The target is a bacterial HEAT repeat domain-containing protein, or possibly one domain of it. The site considered here spans the strands and loops near its N terminus and the helices that follow them.

Target sequence: MEGLQQICLRCFHLIPAETQTCPHCGADLAAFAARDYADKLIAALGHSLSEVRMRAIIALGWRGEGRAAQPLLELALRHPVDVVEGLAVVKSLAGMGVEGRIALVALAERHQAHAVRETAQQVLRTIRHAKH

The binder is a 66-residue minibinder with a short strand and three helices.

Starting sequence: QPVLFPKGSPKFEELARRSQEFLENDLGDEEALREVIDLFFKVMEEIPPFLKALFSLLDEVRRRRQ

Here is the predicted structure of the unmutated complex.
Amino acid sequence: MEGLQQICLRCFHLIPAETQTCPHCGADLAAFAARDYADKLIAALGHSLSEVRMRAIIALGWRGEGRAAQPLLELALRHPVDVVEGLAVVKSLAGMGVEGRIALVALAERHQAHAVRETAQQVLRTIRHAKH
Amino acid sequence: QPVLFPKGSPKFEELARRSQEFLENDLGDEEALREVIDLFFKVMEEIPPFLKALFSLLDEVRRRRQ
């Protein structure tokens, strides 16, 4: 009676929540559910729309996915005049452990925008201070 | 985890319909793609399972355009 639905991640038809194989396109929904979401987010960093990239930056930061640190660094350096995007990258890197800190050092040295370099330095100081 | 929502949710039903129509009829139309993406943003705000659906759509678009 209180019914839940899911959306097929391949064909986007609405299907019952406990469906294992999409009746419309044949997709193995368990396999789609098991796909690595971080890979999709990392791929989205290359999207032409800044809103899509921004959502991916935020989601990667929320997940703390350390292997996204290098792709995030590359994105920020590829768009050196996009200060808002660069600052979002700095914020996301702060939660990615060692890989994030390495990327923050690189941003602090190499990013074209002063605001991004200074914010990366600030985050690095905060991380080092909190470990005491 | 699958993206779950209650039956009879008009916002999600329209999102699904527009995504299906785009994949079937408008695959190469970049403006139509932008409109579907904008609908995702209008209807869903920073909910990780729904971001997974959006990014799965974008991945499927790339795959079908090859």

All structures and outcomes below reflect how a structure prediction model sees the interface, and none is a laboratory measurement. Each mutant is made from, and ranked against, the current lead, which is initially the starting design.

## Mutant 1: L57F

Versus the starting design, the L57F mutant is predicted to be much the stronger binder. The start cannot be placed on the target with confidence, whereas the mutant adopts a defined pose in which F57, on binder helix 3, rests against target F12. The aromatic ring plausibly meets that side chain more fully than leucine can. This mutant becomes the current lead.

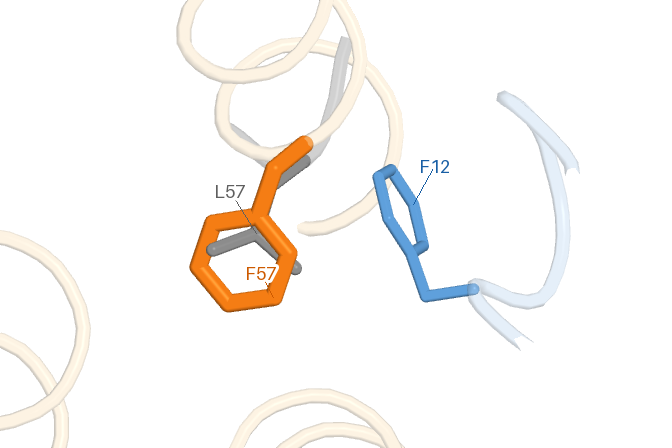
L57F beside target F12, with the old side chain in gray, the new one in orange and the target in blue. The close-ups each come from a single predicted structure, whose polar contacts are dashed; the text counts only contacts that most of the models share.

## Mutant 2: F41Y

In the presence of F41Y, predicted binding is greatly diminished. F41, on binder helix 2, lies against target E51 and R55. Tyrosine keeps both contacts and adds a hydrogen bond to the target E51 backbone, but binder K52 loses its bond to the backbone of target A33. Accommodating the hydroxyl may shift the binder at a cost the new bond does not repay.

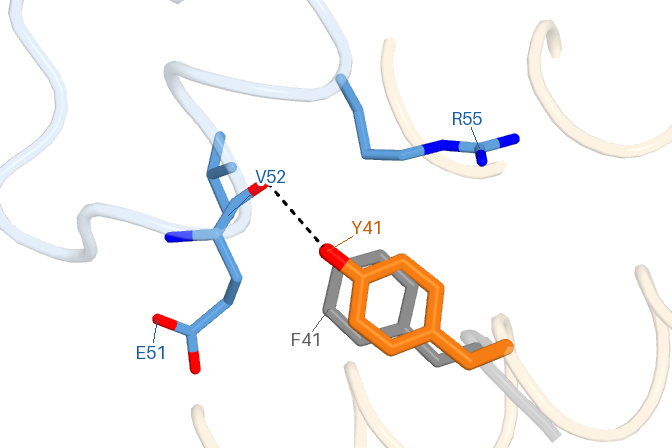
F41Y with target E51, V52 and R55.

## Mutant 3: R62Y

Relative to the current lead, R62Y is expected to bind far worse. R62, late in binder helix 3, contacts target A43, while tyrosine finds no stable partner. Binder F55 and L58 also lose contact with target R55 and H47, respectively. Although binder D59 gains a salt bridge with target K40, the helix seems less well seated overall.

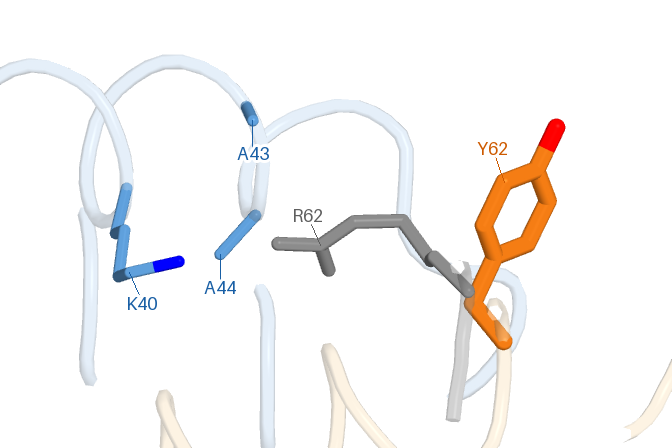
R62Y with target K40, A43 and A44.

## Mutant 4: F5V, D26H, F41L

The mutant carrying F5V, D26H and F41L performs far worse than the current lead in the prediction. On the binder strand, V5 keeps the backbone hydrogen bond with target Q5 but gives up contacts with target Q6, I7 and L14, while binder V3 newly pairs with target I7. Binder loop position 26 has no lasting contact with either side chain. L41 only grazes the target, and binder I37 and F55 lose contacts with its helices. Looser helical packing is a plausible cause, but no change is isolated.

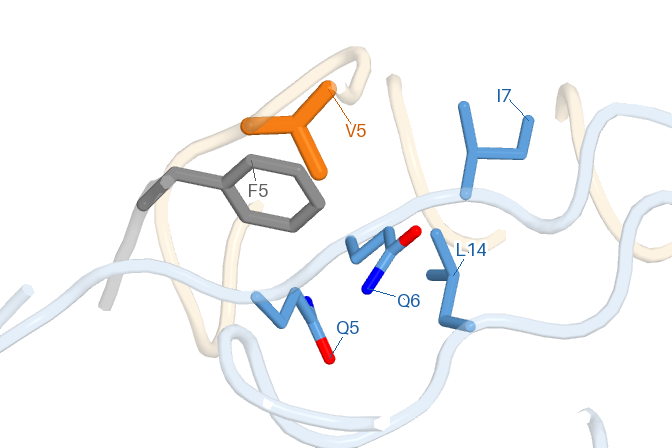
F5V with target Q5, Q6, I7 and L14.

## Mutant 5: L4F, L58M, D59N

Versus the current lead, the L4F, L58M and D59N mutant is predicted to be a much weaker binder. In the lead, L4 on the binder strand touches target M1, L4 and A17. On binder helix 3, L58 meets target H47 and V52, and D59 meets target K40. The mutant yields no reliable pose, so its contacts cannot show which change is responsible.

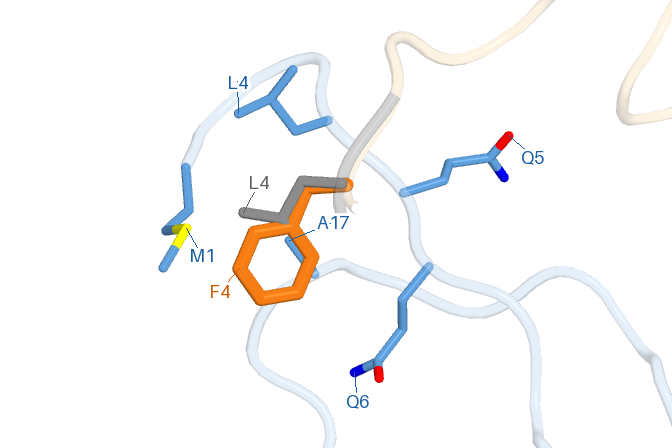
L4F, laid onto the earlier design's pose, with target M1, L4, Q5, Q6 and A17.

## Mutant 6: L4H, F5T, I37W

With L4H, F5T and I37W present, modelled binding is sharply diminished. The first two make the binder strand more polar where it meets target residues such as M1, I7 and L14. The third puts a bulky ring on binder helix 2, where isoleucine contacts target V52. Either effect could be disruptive, but the mutant's placement is too uncertain to tell.

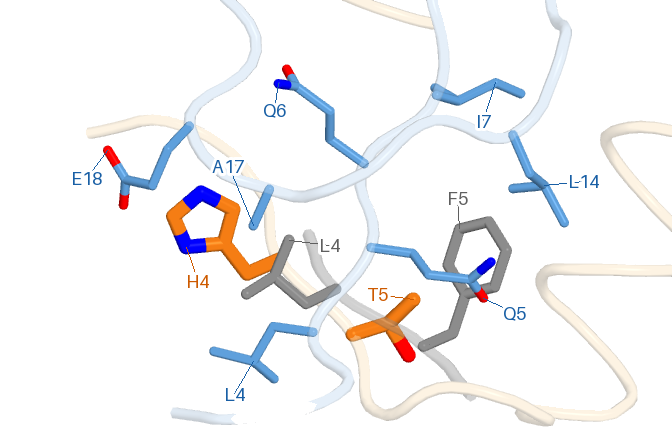
F5T and L4H with target L4, Q5, Q6, I7, L14, A17 and E18.

## Mutant 7: E60Y

Relative to the current lead, E60Y is expected to bind worse. E60, on binder helix 3, only brushes target R10, whereas tyrosine packs against it. The added contact does not explain the decline, though removing a negative charge near the arginine may contribute.

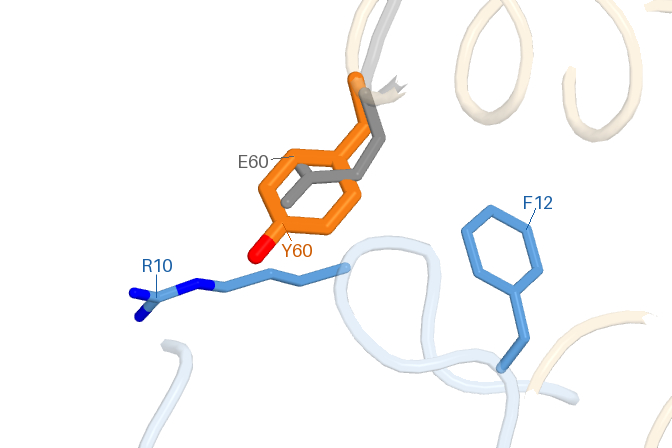
E60Y with target R10 and F12.

## Mutant 8: F5H, F41S, K52M

The combination of F5H, F41S and K52M performs far worse than the current lead in the computed ranking. Binder H5 stays paired with target Q5 but no longer reaches target Q6 or I7. S41 replaces the ring's packing with a hydrogen bond to target R55. M52, on binder helix 3, still touches target Y37 but cannot donate lysine's hydrogen bond to the target A33 backbone. Any of these losses may contribute.

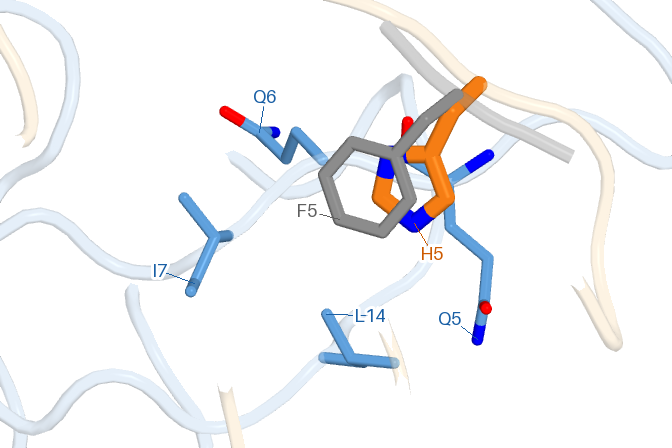
F5H with target Q5, Q6, I7 and L14.

## Mutant 9: A16S

Versus the current lead, A16S is predicted to be the weaker binder. A16, on binder helix 1, sits against target L14. Serine retains that contact and hydrogen bonds to the target F12 backbone. Elsewhere, binder M44 gains a contact and D59 a salt bridge, while R62 leaves target A43. The contacts give no clear explanation, although partly burying a hydroxyl beside leucine may be costly.

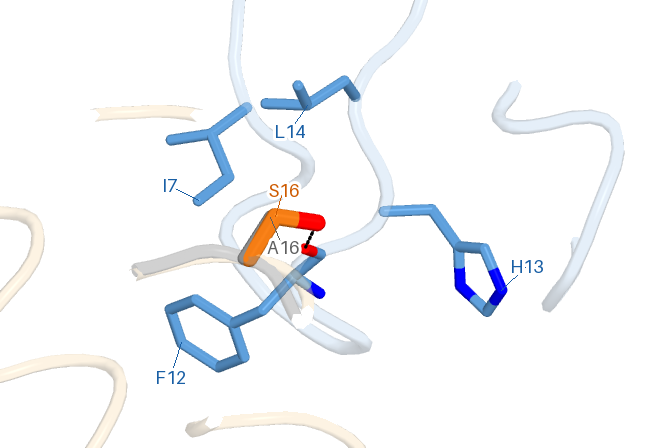
A16S with target I7, F12, H13 and L14.

## Mutant 10: L51E

In the presence of L51E, predicted binding is enhanced. L51, on binder helix 3, makes only glancing contact with target Y37, R55 and A59. Glutamate instead forms a salt bridge with target R55, which probably accounts for the gain. Binder M44 also reaches that arginine, and binder R62 hydrogen bonds to the target K40 backbone. L51E joins L57F in the current lead.

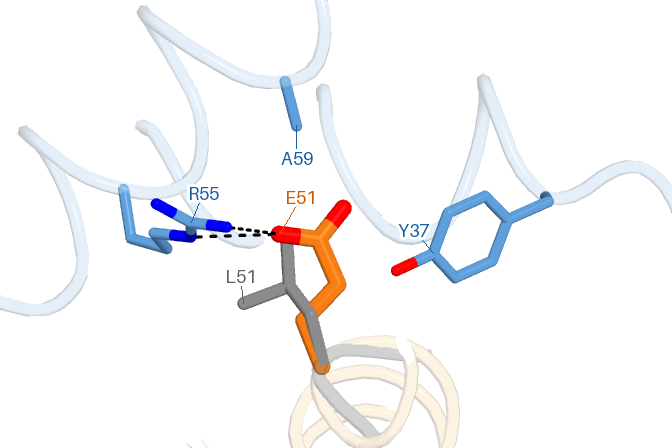
L51E with target Y37, R55 and A59.

## Mutant 11: F5V, F12L, F50L

Relative to the current lead, the F5V, F12L and F50L mutant is expected to bind better. Binder V5 covers less of the target than phenylalanine but stays paired with target Q5, and binder V3 gains a backbone hydrogen bond with target I7 and packing against target I7 and L9. On binder helix 1, L12 engages target L14, which the ring only skims. On binder helix 3, L50 preserves the contact with target I7.

The longer strand pairing may outweigh contacts lost by binder F40 and R62. However, it also accompanies F5V in mutant 4, so the other changes matter and none can be credited alone. All three are carried forward.

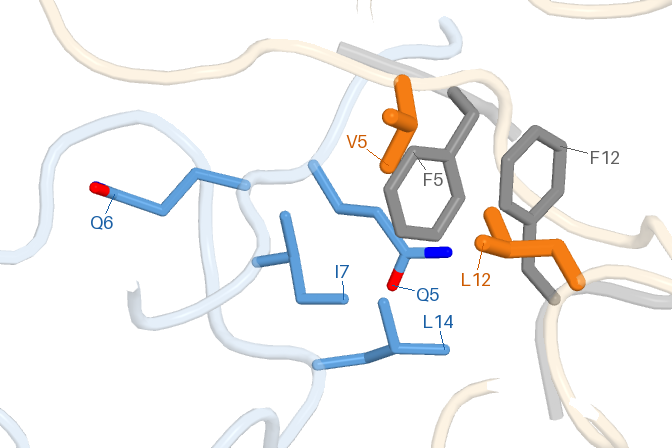
F5V and F12L with target Q5, Q6, I7 and L14.

## Mutant 12: F55N

Against the target, F55N is predicted to perform far worse than the current lead. F55, on binder helix 3, nestles among target Y37, L41, A44, R55 and A56. Asparagine merely brushes target D36 and K40, and binder I37 loses its packing on target L49 and V52. A small polar side chain apparently cannot fill this largely hydrophobic pocket.

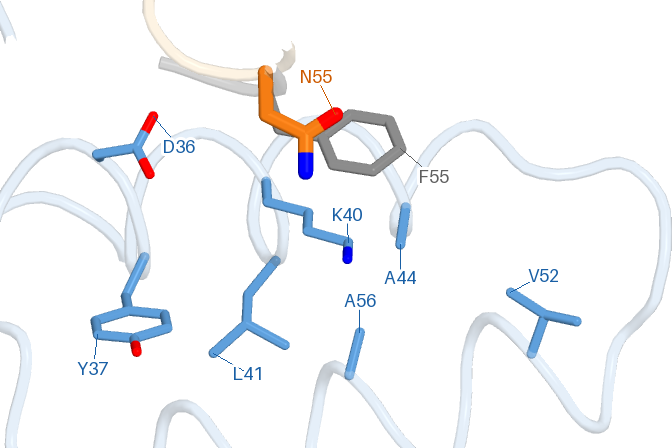
F55N with target D36, Y37, K40, L41, A44, V52 and A56.

## Mutant 13: V5D

Versus the current lead, V5D is modelled as the weaker binder. Aspartate loses valine's backbone hydrogen bond with target Q5 and makes only marginal contact with target L4. The pairing of binder V3 with target I7 also disappears. This fits the general preference of strands for β-branched residues such as valine over aspartate.

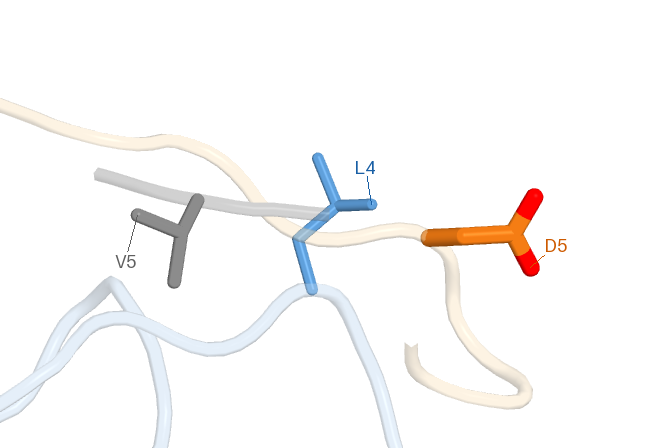
V5D beside target L4, with the old binder laid onto the new pose.

## Mutant 14: V3H

With V3H present, computed binding is diminished. Binder V3 pairs with the target I7 backbone and lies against target I7 and L9. Histidine gives up all of these for contact with target Q6, suggesting that a larger, more polar residue fits this end of the strand poorly.

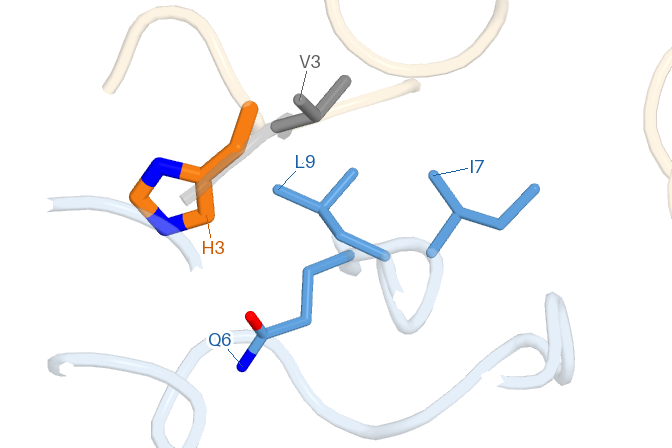
V3H with target Q6, I7 and L9.

## Mutant 15: F55Y

Relative to the current lead, F55Y is expected to bind about the same. Tyrosine retains the pocket contacts of binder F55, also touches target V52, and hydrogen bonds to the backbone of target V52 and A56. These bonds may just offset the cost of removing the hydroxyl from water. The lead keeps phenylalanine.

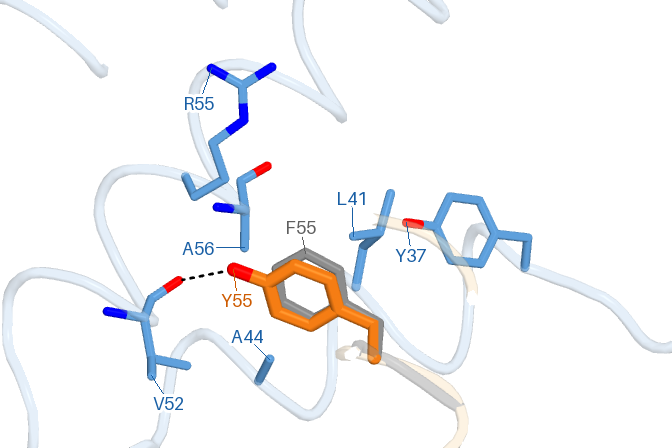
F55Y with target Y37, L41, A44, V52, R55 and A56.

## Mutant 16: L23A, R34A, E60D

The L23A, R34A and E60D mutant performs worse than the current lead in the prediction. Each change shortens a binder side chain. A23, on helix 1, loses target F12; A34, on helix 2, scarcely reaches target L49; and D60 loses the faint contact with target R10. Reduced packing is a likely cause, though the individual contributions are unresolved.

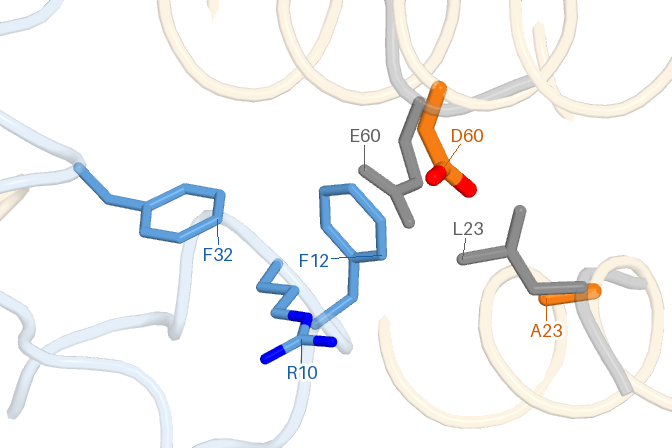
L23A and E60D with target R10, F12 and F32.

## Mutant 17: R34W, A53I, F55Y

Versus the current lead, the R34W, A53I and F55Y mutant is predicted to be a far weaker binder. Binder W34 keeps target L49 and adds target E51, while I53, on helix 3, presses on target I7 and F12, which alanine hardly reaches. Yet binder Y55 retains only target A44, and binder I37 loses target L49 and V52. Because F55Y alone is tolerated, added bulk at position 34, 53 or both may displace the binder helices.

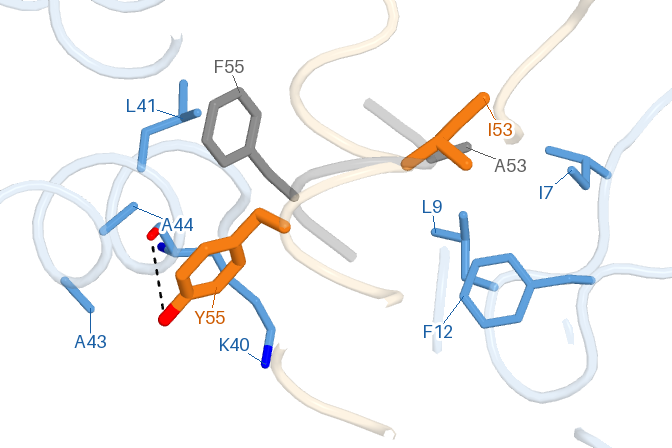
F55Y and A53I with target I7, L9, F12, K40, L41, A43 and A44.

## The resulting design and the target's preferences

The best design overall is mutant 11, which carries F5V, F12L, F50L, L51E and L57F. Its interface is modelled with confidence, and it is predicted to bind far better than the start.

Final sequence: QPVLVPKGSPKLEELARRSQEFLENDLGDEEALREVIDLFFKVMEEIPPLEKALFSFLDEVRRRRQ

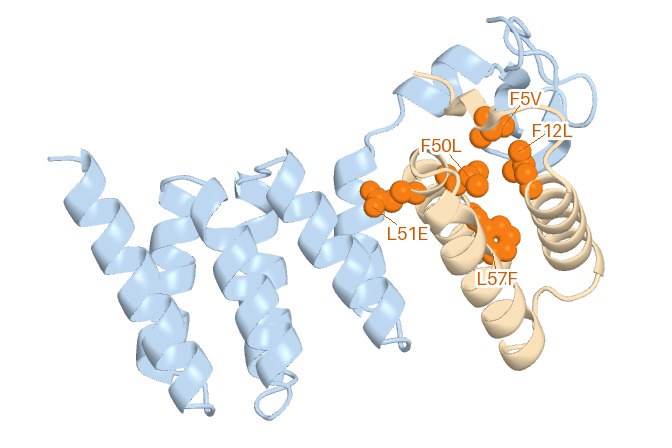
The whole final complex, with the target in pale blue, the binder in pale orange and side chains that differ from the start as orange spheres.

Along the target's strands, the predictions favor a binder strand whose positions 3, 5 and 7 pair with the backbone of target I7, Q5 and G3. Valine suits positions 3 and 5 in the final design, whereas histidine at 3 or aspartate at 5 disrupts the pairing. Target F12 is covered by phenylalanine at binder position 57, alongside binder S19, Q20 and L23, and target L14 by the nonpolar binder residues L12 and A16.

On the target's helices, the predictions favor an aromatic ring at binder position 55, either phenylalanine or tyrosine, together with phenylalanine at 41 and glutamate at 51 opposite target R55. Binder I37, K52, L58 and R62 supply the surrounding contacts. The predictions disfavor a small polar residue at binder position 55, an added hydroxyl at 16 or 41, tyrosine at 60 or 62, and enlarging 34 and 53 together. An extra contact or hydrogen bond does not in itself improve predicted binding, particularly when it comes at the expense of packing elsewhere.